The target was a PRC-barrel domain-containing protein from Nitrososphaerota.

Target sequence: MDWKEISNSKKVVRASDQRLCGNVFAEYNENIIVIQGVEIKSREYMIPKSKVDHYDGKEVYLSIPYDKLSEFDF

Starting antibody Fv, numbered sequentially along each chain: VH: EVQLVQSGAEVKKPGASVKVSCKASGFTFTKSFMHWVRQRPGQGLEWIGWIYLRLGFIMFDPKFQGKARITVDASISTAYLELSRLRSDDTAVYYCSREGLEYWGQGTLVTVSS VL: AVVMTQTPLSLPVTLGQPASISCKSSQSLLLSDGEYDLNWFQQRPGQSPKRLIYLGAKRSSGVPDRFSGSGSGTDFTLKISRVEAEDLGVYYCWQVSNLLGTFGQGTKLEIK

In silico complex, binder last:
């Protein structure tokens, strides 16, 4: 998985239930930094790479449902 | 009380660099974005870029890519905008702003003339 | 990048009368929760900009209720129900929903 391309292109991230999680901003060791929303309403997540299910060339899909994202709030 | 206080006016020659500071008080410095915006004489507002202060992520308008730099010194709650290879059309007031552009610095006039 | 187009660029007004400023975006500003990332700013001569409206229609703290924002999709409007002398200045729309911010060109509100 080409994390440099994914983060440089700010690829979209979706939860296992297909809900929008935001965009990949960076790779940081064994994690990815995902930011959801505009500045006023943004949420920031540090998601382990182990929670990424796949990348289809357009979007990143997580193995966790959307309602679990708060566990990765940082 | 929330404040953004910027450094004083600068006069520069073409080809020089300038570094404008923006000191924040009354904020949790690392919890938000900071924007830089300029306004050339008699013209509208131009967005330069933002920094996400917590992790140092930076985005620029393409026309400032390679011309502008944003840095921070979190120990003194201060961000910096540096512009290189100044031209006369870089003459402007430069603003910092935070919290969805709710809070603005007082502006810093940078004059570039031969 | 998202282009923000304001009309008119100059708006002569009579005090006590309504005023209306249009902002059109080249892309939808719709957010995932149904609000719009469209913001309005006022700049009086010699002053820093002041935010009036955010998220399409919310007034910032201390902004009089004669200011209102409306619109959807790509078409947005700032209205002043009764113009006062303190409202003279330049008005800008703004968005950052696609990670890159853009201002409109500005609309100068001035006395006829």
């Amino acid at each position: 998985m080409d994390w440099k391309e994914i983060s440089n292109s700010k690829k979209v991230v979706r939860a296992s239930d297909q809900r929008l999680c935001g965009n990949v901003f960076a790779e940081y060791n064994e994690n990815i930094i995902v930011i959801q929303g505009v500045e006023i309403k943004s949420r920031e997540y540090m998601i382990p790479k182990s929670k990424v299910d796949h990348y289809d060339g357009k979007e990143v899909y997580l193995s966790i449902p959307y309602d679990k994202l708060s566990e990765f709030d940082f | 009380e929330v404040q953004l206080v910027q450094s004083g006016a600068e006069v520069k020659k073409p080809g020089a660099s300038v570094k404008v500071s923006c000191k924040a008080s009354g904020f949790t410095f690392t919890k938000s974005f900071m924007h830089w915006v300029r306004q050339r004489p008699g013209q509208g507002l131009e967005w330069i870029g933002w920094i996400y202060l917590r992790l140092g992520f930076i985005m620029f308008d393409p026309k400032f890519q390679g011309k502008a730099r944003i840095t921070v010194d979190a120990s003194i709650s201060t961000a910096y905008l540096e512009l290189s290879r100044l031209r006369s059309d870089d003459t402007a007031v430069y603003y910092c702003s935070r919290e969805g552009l709710e809070y603005w610095g007082q502006g810093t006039l940078v004059t570039v003339s031969s | 990048a998202v282009v923000m187009t304001q009309t008119p660029l100059s708006l002569p007004v009579t005090l006590g009368q309504p005023a209306s400023i249009s902002c059109k975006s080249s892309q939808s500003l719709l957010l995932s929760d149904g609000e719009y990332d469209l913001n309005w700013f006022q700049q009086r001569p010699g002053q820093s900009p002041k935010r009036l409206i955010y998220l399409g229609a919310k007034r910032s703290s201390g902004v009089p209720d004669r200011f209102s924002g409306s619109g959807s999709g790509t078409d947005f409007t700032l209205k002043i129900s009764r113009v006062e002398a303190e409202d003279l200045g330049v008005y800008y729309c703004w968005q950052v929903s696609n990670l890159l911010g853009t201002f409109g060109q500005g609309t100068k509100l001035e006395i006829k």

Nothing was measured experimentally; all structures and binding effects are computational predictions.

## Mutant 1

The changes were heavy-chain H35K and F57W and light-chain D37V. H35 had hydrogen-bonded to target E39, F57 had rested against target F25, A26 and I33, and D37 had touched target V38. Relative to the starting template, the mutant was predicted to strongly disfavor complex formation. No reliable pose emerged, so the cause was unclear, though lysine may have failed to reproduce histidine's hydrogen-bond geometry.

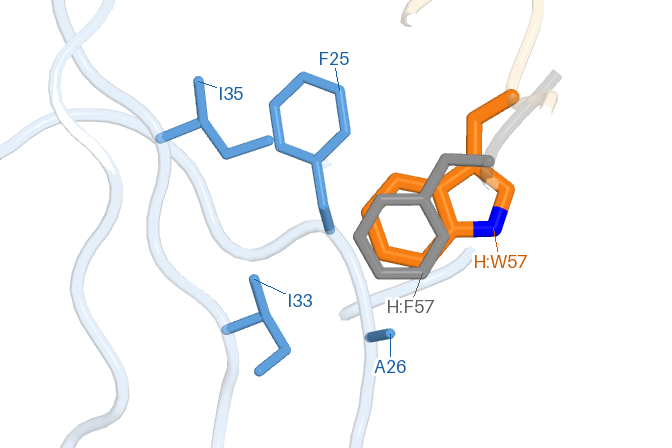
Heavy-chain F57W near target F25, A26, I33 and I35, with the old side chain gray, the new one orange and target residues blue. Each close-up shows one of several predicted models, with close polar atoms joined by dashes; the text goes by what most predictions agree on, which may be fewer bonds.

## Mutant 2

Heavy-chain F57W was paired with heavy-chain F33Y, in CDR-H1, where phenylalanine had lain against target E39. The predicted effect on binding was favorable, and this mutant became the template. Y33 kept that contact and hydrogen-bonded to target E44, while W57 spread across target F25, I33, I35, E44 and F74. Heavy-chain K31 also gained a salt bridge to E44. Both the added hydroxyl and the broader ring plausibly helped, and tryptophan alone seemed unlikely to explain mutant 1.

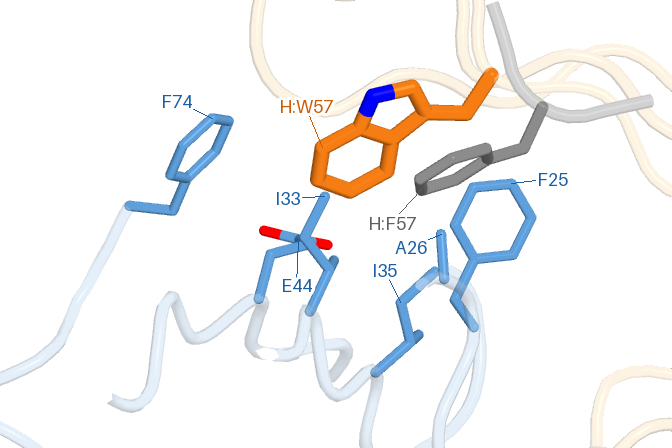
Heavy-chain F57W beside target F25, I33, I35, E44 and F74.

## Mutant 3

This mutant carried heavy-chain S32D, Y33L and E99D. S32 had made no steady contact, Y33 had engaged target E39 and E44, and E99 had grazed target E39 and I40. Predicted affinity sank far below the template's, and no convincing pose was found. Leucine lacked tyrosine's ring and hydroxyl, and D32 added negative charge near an acidic patch; either could have hurt.

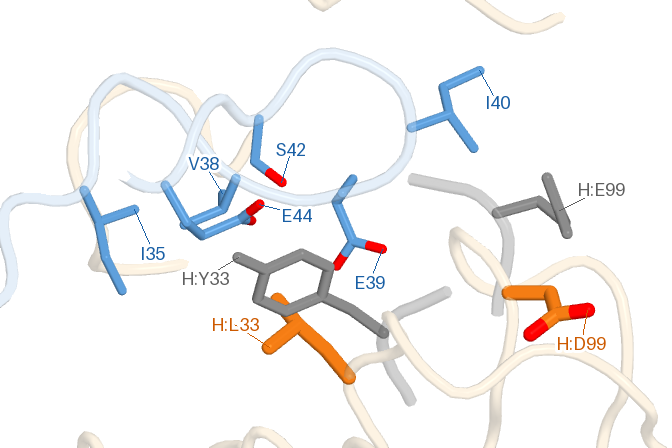
Heavy-chain Y33L and E99D near target E39, I40 and E44.

## Mutant 4

Heavy-chain Y33V and Y52P replaced two tyrosines that had contacted target E44. Against the template, the mutant was predicted to bind far more weakly. It had no dependable pose. Valine was probably too short to stand in for Y33, and proline may have distorted CDR-H2.

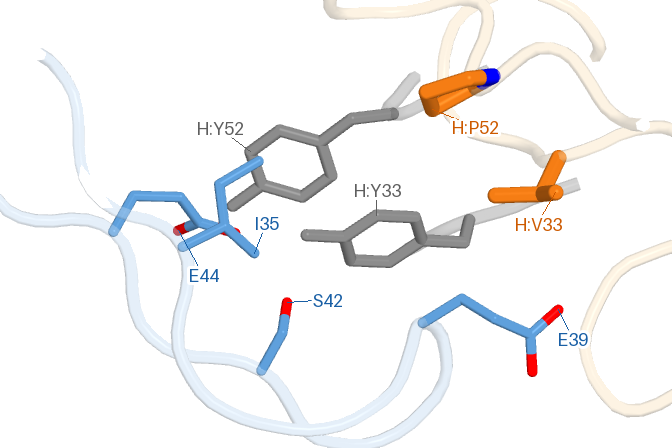
Heavy-chain Y33V and Y52P near target E39 and E44.

## Mutant 5

Heavy-chain L55D and light-chain L55Y replaced leucines that had packed against target F74 and K41, respectively. In the prediction, the pair strongly disfavored complex formation. The antibody shifted: heavy-chain D55 met target K10 and F25, while light-chain Y55 stayed against K41 and hydrogen-bonded to the target I40 backbone. Heavy-chain K31 and Y52 lost their hold on target E44. The new polar contacts apparently could not make up for the disturbed packing.

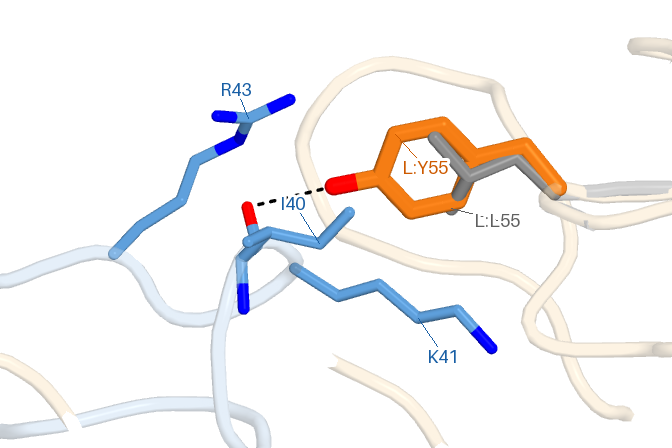
Light-chain L55Y near target I40, K41 and R43, with the old binder laid onto the new pose.

## Mutant 6

The changes were heavy-chain I58R, at a residue that had only brushed target F25, and light-chain L55I, at the leucine against target K41. The computed effect on binding was neutral, so the template stayed. R58 remained peripheral and I55 still lay against K41, suggesting that either branched side chain could cover the lysine's hydrocarbon stem.

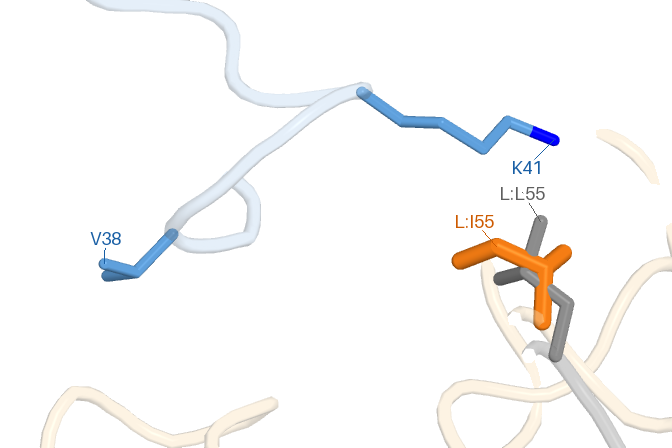
Light-chain L55I near target V38 and K41.

## Mutant 7

Heavy-chain M34L was combined with light-chain L31F and E35D. Neither M34 nor L31 had held a steady contact in the template, while E35 had formed a salt bridge with target K41. Predicted affinity rose above the template's, and all three changes were carried forward. F31 reached target G37, D35 both paired with and packed against K41, and L34 stayed off the target. Light-chain S32 also gained a backbone hydrogen bond to target R19. A closer fit of CDR-L1 was a likely reason, though no change was tested alone.

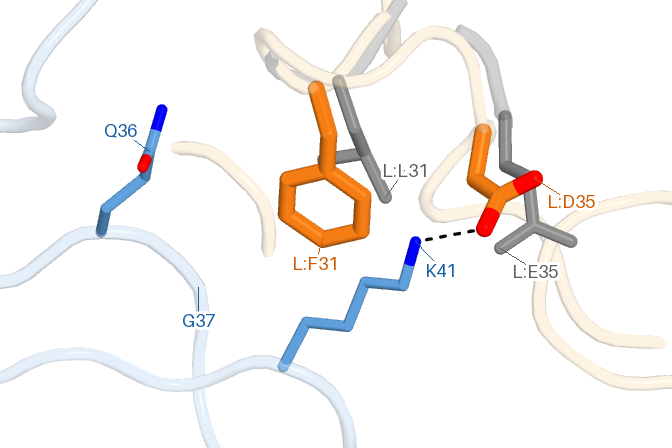
Light-chain L31F and E35D near target Q36, G37 and K41.

## Mutant 8

Heavy-chain K31D replaced a salt-bridge partner of target E44, and light-chain L100E altered a residue without steady contacts. Mutant and template were predicted to bind about equally, and the template was kept. Neither new acid engaged the target. The K31 salt bridge seemed dispensable, perhaps because it was exposed to water, which weakens such pairs.

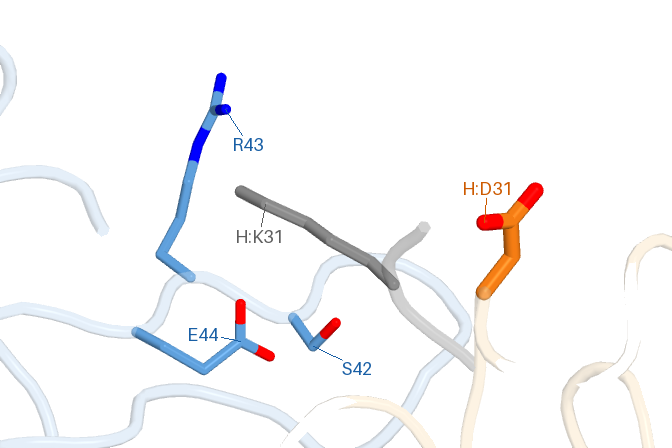
Heavy-chain K31D near target S42, R43 and E44.

## Mutant 9

Next came heavy-chain Y33E and light-chain L99G. Y33 had contacted target V38, E39 and E44, and L99, in CDR-L3, had nestled against target N23, F25 and I35. Together the changes were predicted to work strongly against complex formation. No trustworthy pose remained. Glutamate probably repelled the two target acids, while glycine left no side chain to cover the hydrophobic strand residues.

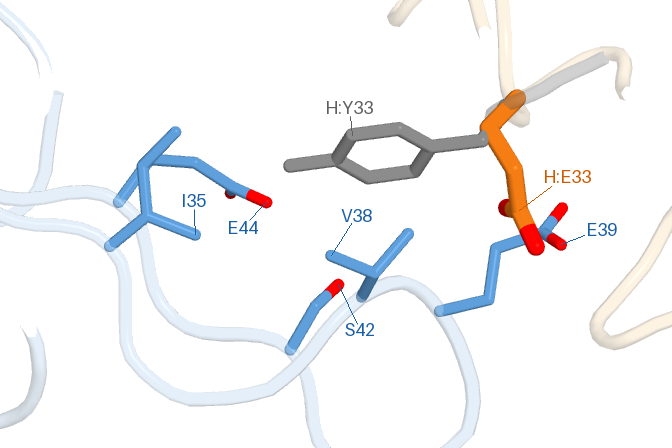
Heavy-chain Y33E near target V38, E39 and E44, with the mutant laid onto the template's pose.

## Mutant 10

Heavy-chain Y33H changed the same tyrosine, and heavy-chain R54F replaced an arginine that had hydrogen-bonded to the backbone of target F74. The predicted effect on binding was strongly unfavorable. H33 touched only target V38, and F54 found no steady partner. Histidine was presumably too short to reach target E44, and phenylalanine's side chain could not donate a hydrogen bond.

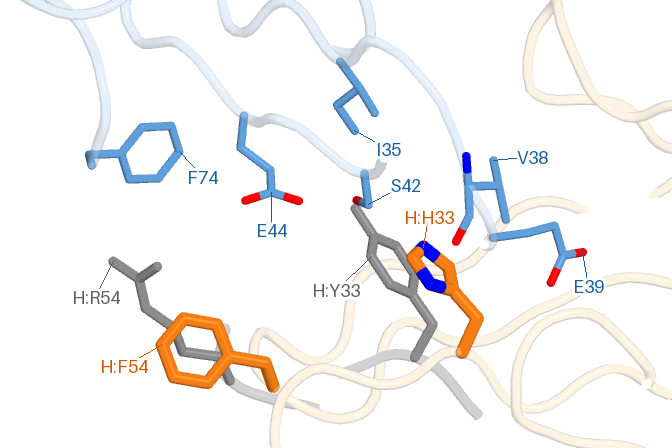
Heavy-chain Y33H and R54F near target V38, E39, E44 and F74.

## Mutant 11

Light-chain D33N and D35R replaced the two aspartates that had formed salt bridges with target K41. Modelled affinity stayed about level with the template's, and neither change was kept. N33 merely grazed target R19, R35 made no steady contact, and heavy-chain Y52 gained a hydrogen bond to target E44. Charge pairing with K41 therefore seemed to contribute little.

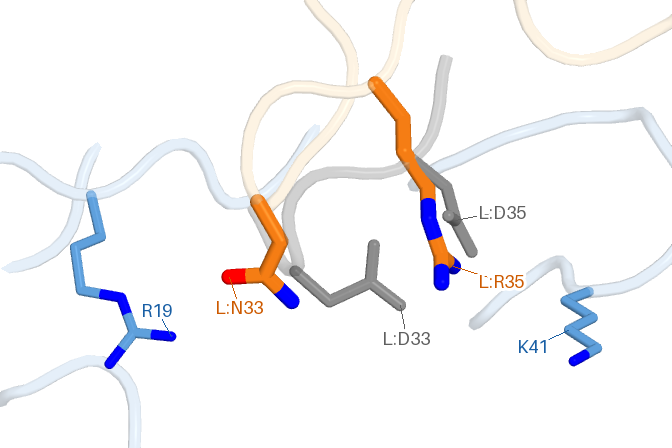
Light-chain D33N and D35R near target R19 and K41.

## Mutant 12

The changes were heavy-chain S32A, Y33Q and W50Y. S32 had skimmed target E39, Y33 had engaged target V38, E39 and E44, and W50 had packed against target F25 and V38. The mutant was predicted to bind far more weakly than the template. It gave no credible pose. Glutamine could hydrogen-bond but offered no ring, and tyrosine was smaller than tryptophan, so lost packing was a plausible cause.

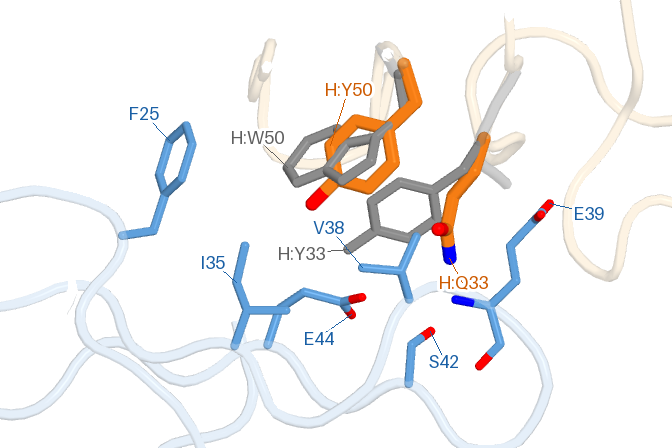
Heavy-chain Y33Q and W50Y near target F25, V38, E39 and E44, with the mutant laid onto the template's pose.

## Mutant 13

Light-chain D37Y and S97F put aromatic rings at two little-used positions: D37 had no steady contact in the template, and S97 had only brushed target N23. The pair was predicted to favor complex formation, and this mutant became the template. Y37 hydrogen-bonded to target Q36, F97 packed against target L20, and light-chain F31 moved from target G37 onto L20 and C21. The larger side chains probably extended the interface, though their separate contributions were unknown.

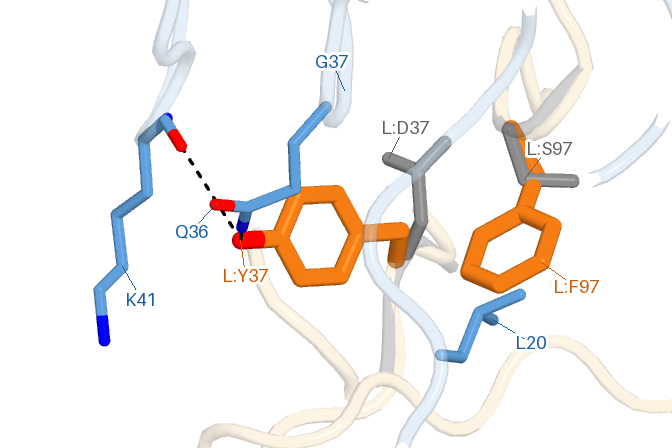
Light-chain D37Y and S97F near target L20, Q36 and G37.

## Mutant 14

Heavy-chain Y33D replaced the tyrosine contacting target V38 and E44, and light-chain L30A shortened a residue that had scarcely touched target L20. The computed effect on binding was strongly unfavorable, with no reliable pose. Aspartate was the likelier cause, since it removed the ring and put a negative charge near target E39 and E44, but L30 may also have supported its loop.

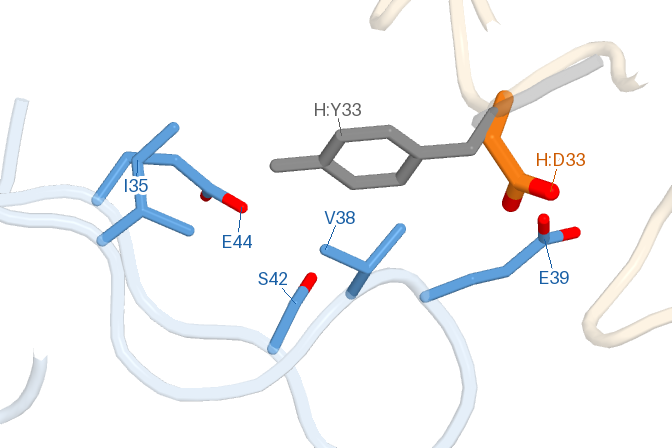
Heavy-chain Y33D near target V38, E39 and E44, with the mutant laid onto the template's pose.

## Mutant 15

Heavy-chain E102K, at a residue without steady contacts, accompanied light-chain F31E, whose ring had touched target L20, C21, Q36 and Y66. Predicted affinity remained about level, so the template stood. K102 made no steady contact, while E31 hydrogen-bonded to Q36 and light-chain Y37 lost its own bond there. The new polar contact may have offset some of the lost packing.

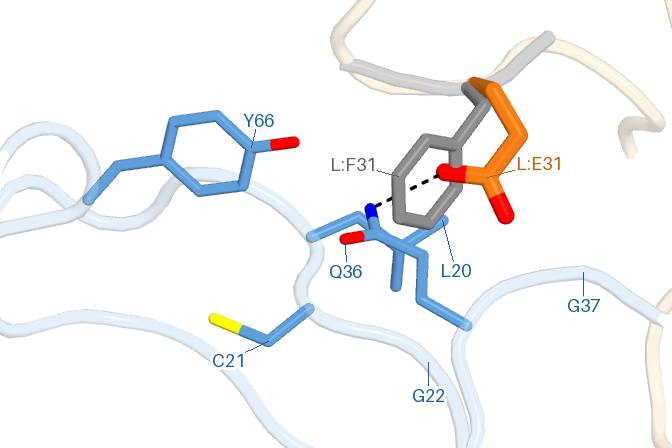
Light-chain F31E near target L20, C21, Q36 and Y66.

## Mutant 16

Light-chain F31E was combined with heavy-chain Y52N and light-chain L100E. Y52 had packed against and hydrogen-bonded to target E44, and L100 had no steady partner. Mutant and template were predicted to bind about the same, and the template was retained. E31 again bonded to target Q36, and E100 stayed clear of the target. N52 hardly reached E44, but heavy-chain R54 and L55 took up contact with it, which may have compensated.

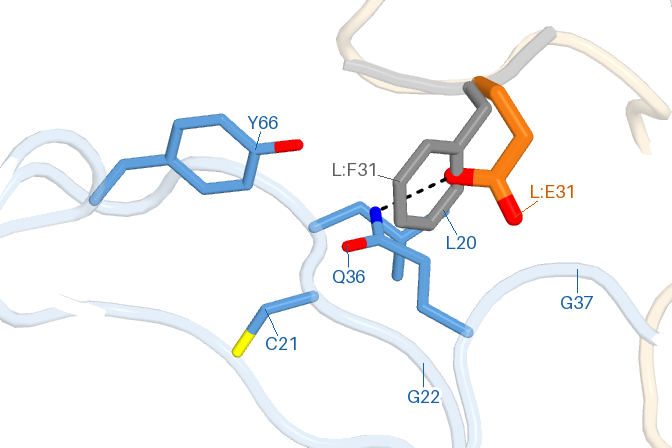
Light-chain F31E beside target L20, C21, Q36 and Y66.

## The best design

Mutant 13 was the best overall and was predicted to bind far better than the start, with a confidently modelled interface. It carried heavy-chain F33Y, M34L and F57W and light-chain L31F, E35D, D37Y and S97F.

Final sequence: VH: EVQLVQSGAEVKKPGASVKVSCKASGFTFTKSYLHWVRQRPGQGLEWIGWIYLRLGWIMFDPKFQGKARITVDASISTAYLELSRLRSDDTAVYYCSREGLEYWGQGTLVTVSS VL: AVVMTQTPLSLPVTLGQPASISCKSSQSLLFSDGDYYLNWFQQRPGQSPKRLIYLGAKRSSGVPDRFSGSGSGTDFTLKISRVEAEDLGVYYCWQVFNLLGTFGQGTKLEIK

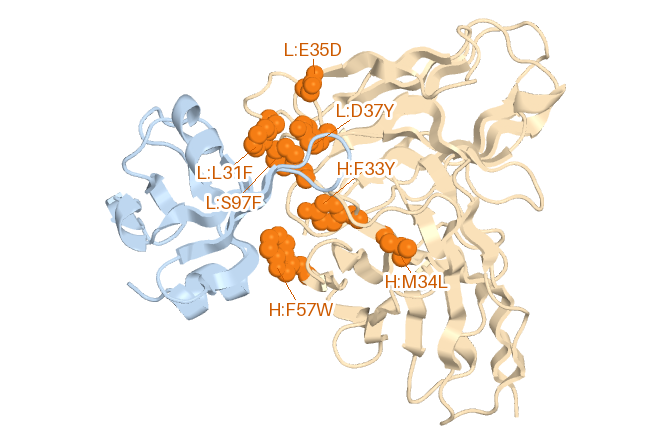
The final complex, with the target pale blue, the binder pale orange and side chains that differ from the start as orange spheres.

## What the predictions favored

The predictions favored tyrosine at heavy-chain 33, with its ring on target V38 and its hydroxyl at target E44. Every mutant that replaced this tyrosine fared far worse, although each carried other changes too. They also favored hydrophobic cover for target F25, I33, I35 and F74, supplied by heavy-chain W50, L55 and W57 and light-chain L99. Light-chain Y37 and F97 together added a hydrogen bond to target Q36 and packing on target L20.

Other positions looked more forgiving. Light-chain 31 accepted phenylalanine or glutamate, light-chain 55 accepted leucine or isoleucine, and heavy-chain 52 tolerated asparagine. The salt bridges from heavy-chain K31 and light-chain D33 and D35 could be lost with little predicted cost.

The predictions argued against small, non-aromatic or acidic residues at heavy-chain 33 and, less firmly, against lysine at heavy-chain 35, proline at heavy-chain 52, and shrinking or charging the side chains that covered the target's hydrophobic patch.